The starting design is a 116-residue nanobody directed at a TonB C-terminal domain-containing protein from Gammaproteobacteria. Its three CDR loops sit across a helix of the target and the strand beside it. Every structure and every effect on binding described here is computed, not measured.

Target: MLERTQRPRRKFISASTKEYKYASYMDAWRRKVERVGNLNYPKEAKRLNLSGSLRLDVALNKDGTINEITLRKSSGEKLLDDAAIKIVELAAPFSPFPENIENQVDVLHILRTWQFINNRSFR

Starting design: QVQLVESGGGLVRTGGSLRLSCAASGSSVSFYFAKWYRQAPGLQREWIATIFSDGTTKYASSVEGRFTGSRENEETVYLYLNNLEPEDTAVYYCEVLVAGSTRNYWGQGTQVTVSS

Residues are numbered sequentially along each chain, not by an antibody scheme. In the nanobody's CDR1, Y32 and F33 rest on target I85, and K35 forms a salt bridge with target E89. In CDR2, F52 lies against target K86 and E89, S53 hydrogen-bonds to target D82, and D54 and T56 engage target K86. CDR3 reaches the strand, where N104 meets target E68 and I69. All edits are to the nanobody, and each step is compared with the working design, the best so far.

The first step combines Y32→H and T102→S, and is predicted to strengthen binding. The smaller H32 keeps the tyrosine's packing against target L71, K78 and I85, but hydrogen-bonds to target D82 instead of D81. Position 102, in CDR3, only grazes the strand before and after. The new hydrogen bond may suit the site better, though neither edit is tested alone. Both enter the working design.

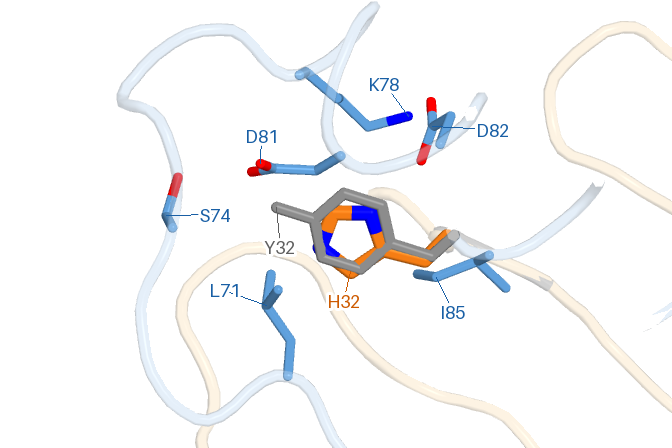
Y32→H is shown near target L71, K78, D81, D82 and I85, with the old side chain gray, the new one orange and target residues blue. Only one of the repeated predictions is pictured each time, with dashes for its possible hydrogen bonds; the text counts only contacts that most of the models share.

Next come K35→M and R103→Y, which are predicted to weaken binding greatly. The variant has no reliable placement on the target. Methionine is about as long as lysine but uncharged, so it cannot keep the salt bridge to target E89. That is the likelier cause, since R103 has no consistent target contact at this stage. Both edits are dropped.

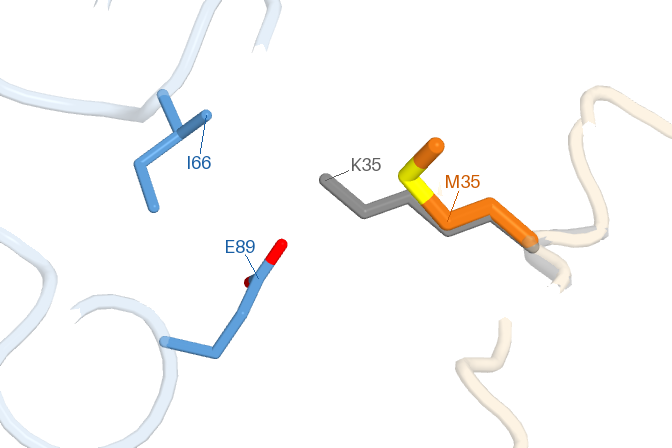
K35→M is overlaid on the earlier pose, beside target I66 and E89.

With F33→V and S102→T, the nanobody is predicted to bind far more weakly, and its position becomes uncertain. Threonine merely restores the starting residue at 102. Suspicion therefore falls on valine, which is probably too short to cover target I85 as the F33 ring does. The working design stands.

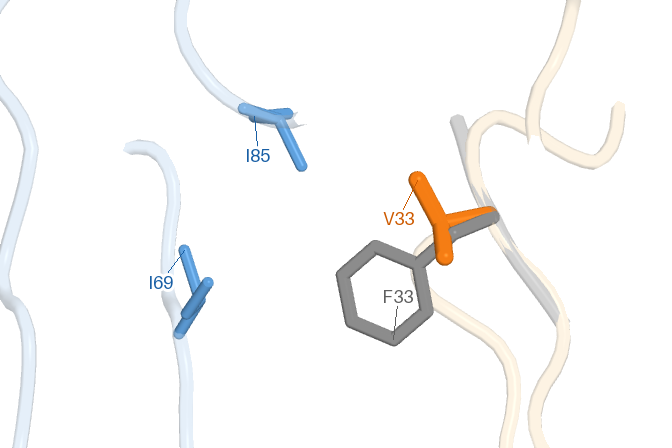
F33→V is placed on the earlier pose, with target I69 and I85.

The pair H32→R and S102→Y is predicted to be very harmful. R32 forms a salt bridge with target D82, and Y102 lies against target T70 and L71. However, the histidine's packing is gone, the nanobody shifts, and its F31 and N104 lose hydrogen bonds to target K78 and I69. Attractive new contacts apparently cannot repay a disturbed fit, and neither edit is kept.

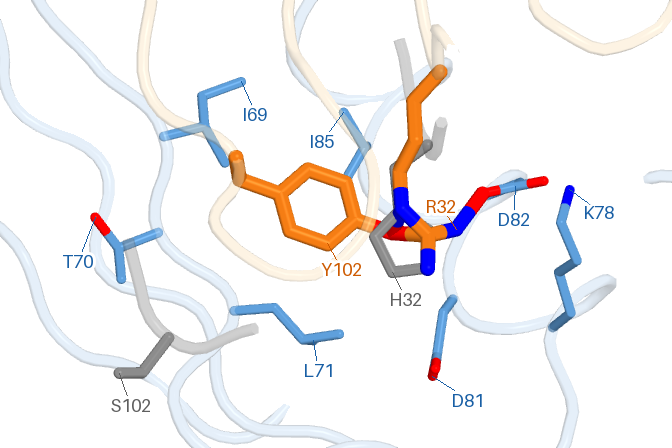
H32→R and S102→Y appear among target I69, T70, L71, K78, D82 and I85.

In CDR2, F52→G with D54→E is predicted to weaken binding sharply. No dependable pose emerges. Glycine removes the ring that lies on target K86 and E89, and may loosen the loop. Glutamate keeps the charge that pairs with target K86, but holds it farther out. The lost ring seems the greater cost, and both edits are discarded.

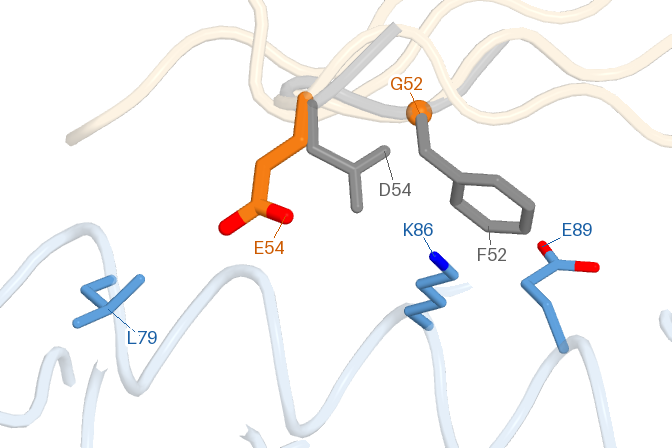
F52→G and D54→E are superimposed on the earlier pose, near target K86 and E89.

The following step makes H32→Y, S53→R and N104→F, and is predicted to be helpful. R53 turns a hydrogen bond with target D82 into a salt bridge, despite lying near the positive target K78. F104 gives up the asparagine's contacts to settle on target I66 and N67, a plausible home for a hydrophobic ring. The restored Y32 rests on target I85.

Elsewhere, F33 and K35 gain packing on target E89, and F52 on target L90, while F31 and K58 lose hydrogen bonds. The credit cannot be divided, and all three edits carry forward.

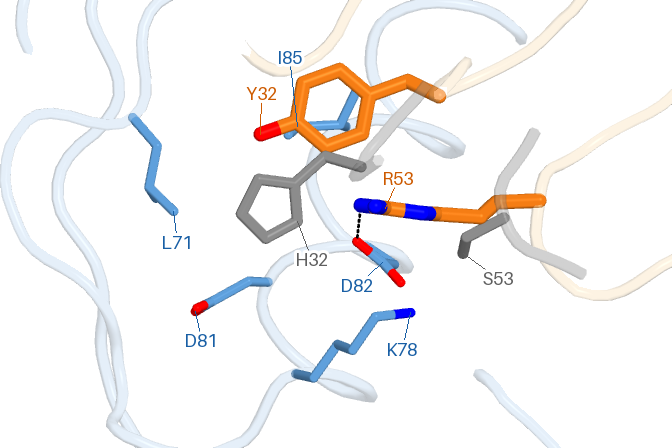
H32→Y and S53→R are drawn with target L71, K78, D81, D82 and I85.

K35→Q and L97→I together are predicted to make binding much weaker, leaving no trustworthy pose. Like methionine earlier, glutamine lacks the charge to pair with target E89. L97, in CDR3, sits against target I69, and isoleucine's branch nearer the backbone could alter that fit. The working design keeps K35 and L97.

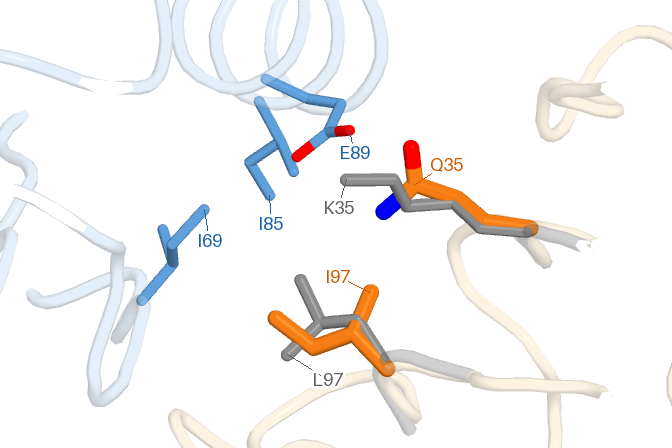
L97→I and K35→Q are laid over the earlier pose, by target I69, I85 and E89.

A step with Y32→W, F33→P and L97→N is predicted to do great harm to binding. The complex cannot be modelled with confidence. Tryptophan adds bulk beside target I85, proline removes a ring from target I85 and E89 while constraining the loop, and asparagine puts a polar group against target I69. Any of these could be responsible, and none is adopted.

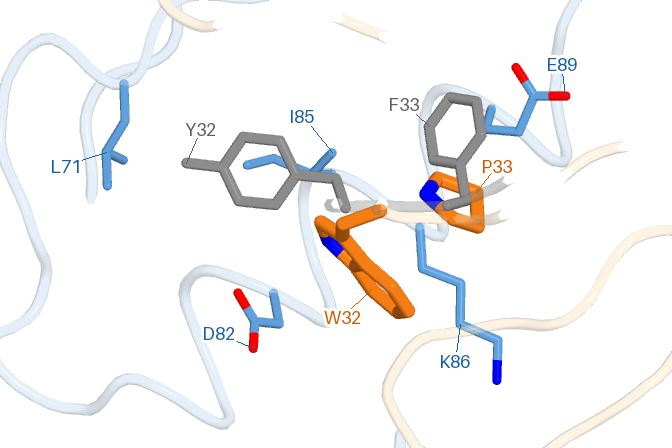
Y32→W and F33→P are set on the earlier pose, near target L71, D82, I85 and E89.

Combining F33→Y, K35→Q and L97→V gives a nanobody predicted to bind far more weakly. Its placement is unresolved. The salt bridge to target E89 is again impossible, valine has less reach toward target I69, and tyrosine adds a hydroxyl to the ring lying on target I85. The lost charge is a recurring suspect, and the set is rejected.

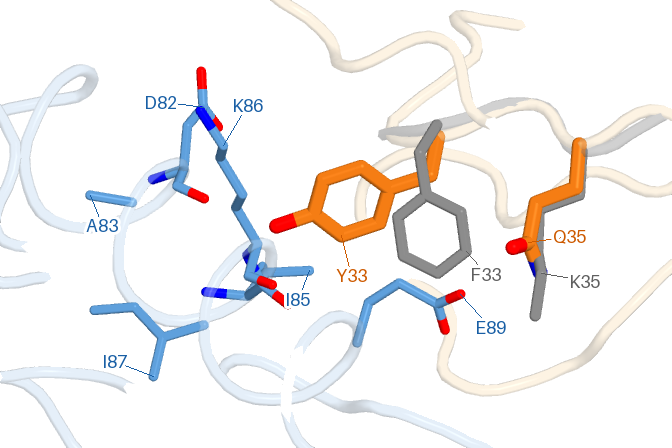
F33→Y and K35→Q are overlaid on the earlier pose, alongside target I85, K86 and E89.

In CDR3, R103→Y and F104→A are predicted to weaken binding severely, with no convincing pose. In the working design, R103 now forms a salt bridge with target E68, which tyrosine cannot reproduce. Alanine removes the ring covering target I66 and N67. Together they probably loosen the loop's hold on the strand, so both are set aside.

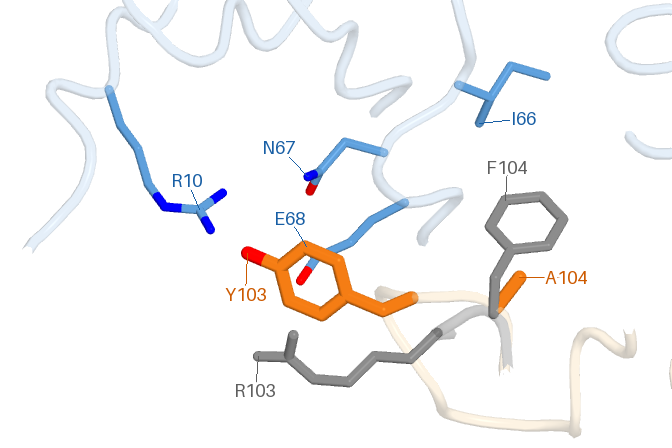
R103→Y and F104→A are placed on the earlier pose, with target I66, N67 and E68.

Y32→F paired with F104→W is predicted to be highly harmful, and the binding mode is left in doubt. Both positions stay aromatic: one loses a hydroxyl near target I85, and the other grows beside target I66 and N67. Crowding by tryptophan is possible, but the contacts do not explain so large a loss. The working design is unchanged.

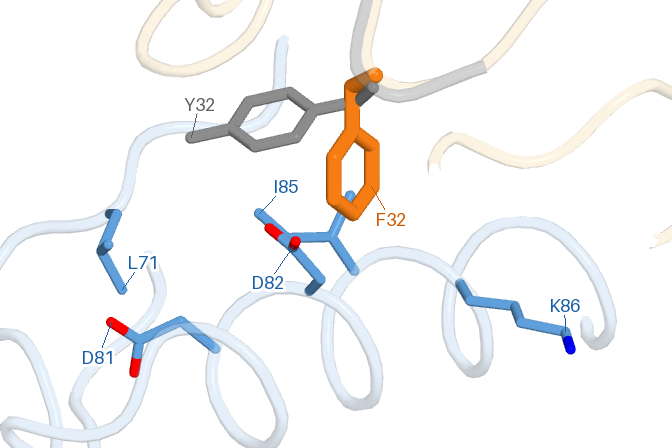
Y32→F is superimposed on the earlier pose, near target L71, D81, D82 and I85.

With T56→E and A99→V, the nanobody is predicted to bind more tightly. T56 offered target K86 a hydrogen bond, whereas E56 packs against it and forms a salt bridge, joining D54 around the same positive charge. Position 99 has no lasting target contact either way, and S102 loses one hydrogen bond to target I69. The added charge pair is the likelier source of the gain, and both edits join the working design.

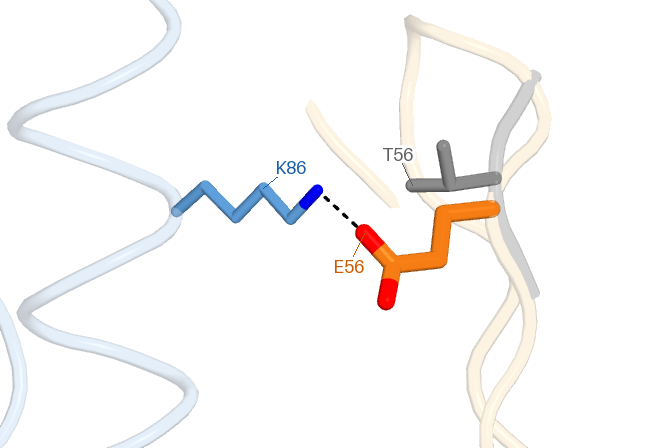
T56→E is shown next to target K86.

F33→Y returns, this time with E56→L, and the step is predicted to weaken binding greatly. No reliable pose is found. Leucine cannot form the salt bridge to target K86, and the tyrosine hydroxyl may fit poorly where F33 meets target I85 and E89. Neither edit stays.

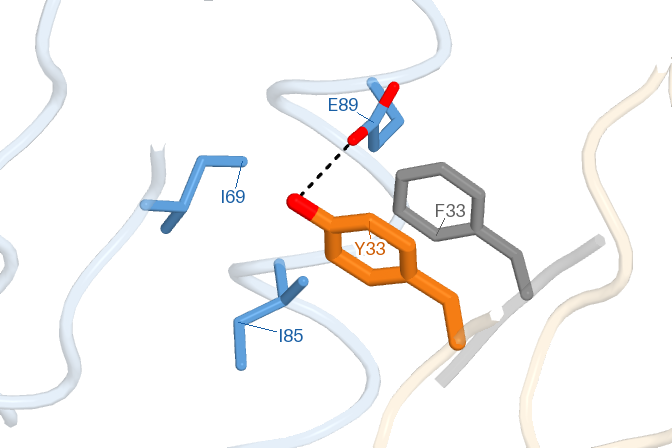
F33→Y is drawn with target I69, I85 and E89.

For Y32→W with F104→S, much weaker binding is predicted, and the nanobody's position is uncertain. Y32 now lies against target D82 and I85, where a double ring may be too large. Serine leaves little to cover target I66 and N67. The working design retains both of its rings.

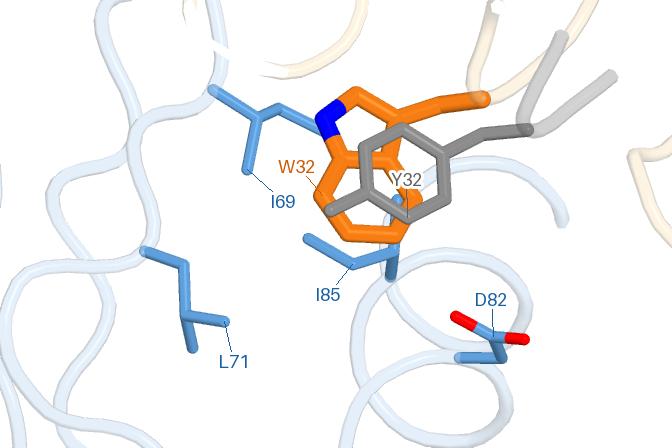
Y32→W appears beside target I69, L71, D82 and I85.

D54→N and S102→K are predicted to be very harmful, again without a dependable pose. Asparagine has the shape of aspartate but lacks the charge that pairs with target K86. S102 lies on target T70 and makes a backbone-to-backbone hydrogen bond with target I69, a close approach that lysine might disturb. Both edits are dropped.

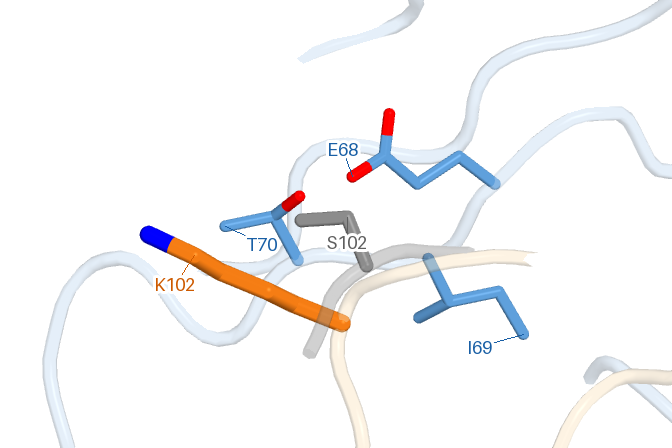
S102→K is shown against target E68, I69 and T70.

S101→V together with F104→S is predicted to weaken binding by a wide margin. S101 only brushed target I69, while F104 covered target I66 and N67, and neither replacement keeps a steady contact. The backbone hydrogen bond from S102 to target I69 also disappears, which suggests that CDR3 loses its grip on the strand. Neither edit is kept.

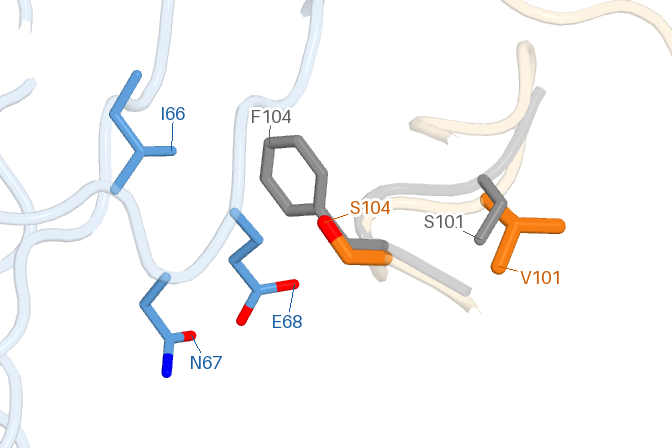
F104→S and S101→V are drawn near target I66, N67 and E68.

The best design overall is the one reached with T56→E and A99→V, and it also carries S53→R, T102→S and N104→F. It is predicted to bind far more tightly than the starting design, with a confidently modelled interface.

Final design: QVQLVESGGGLVRTGGSLRLSCAASGSSVSFYFAKWYRQAPGLQREWIATIFRDGETKYASSVEGRFTGSRENEETVYLYLNNLEPEDTAVYYCEVLVVGSSRFYWGQGTQVTVSS

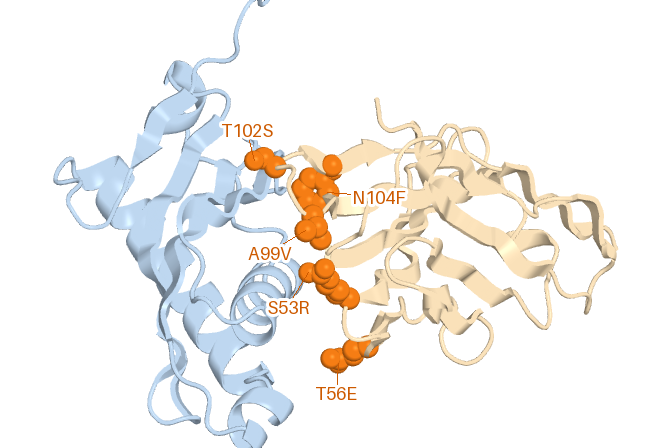
The final complex has the target in pale blue and the nanobody in pale orange, with side chains that differ from the start as orange spheres.

Because edits always come in groups, preferences at single positions are inferences. Along the target's helix, the predictions favor matched charges: nanobody R53 for target D82, K35 for target E89, and the acidic D54 and E56 for target K86. They also favor rings at nanobody positions 32, 33 and 52 to cover target I85, K86, E89 and L90, with tyrosine or histidine at 32 and phenylalanine at the other two.

Along the strand, they favor nanobody L97 against target I69, a small residue at 102 where the backbones pair, R103 near target E68, and F104 over target I66 and N67. The changes to avoid, on these predictions, are neutralizing the paired charges, replacing the rings with small side chains, and adding bulk such as tryptophan at 32 or 104, or tyrosine or lysine at 102.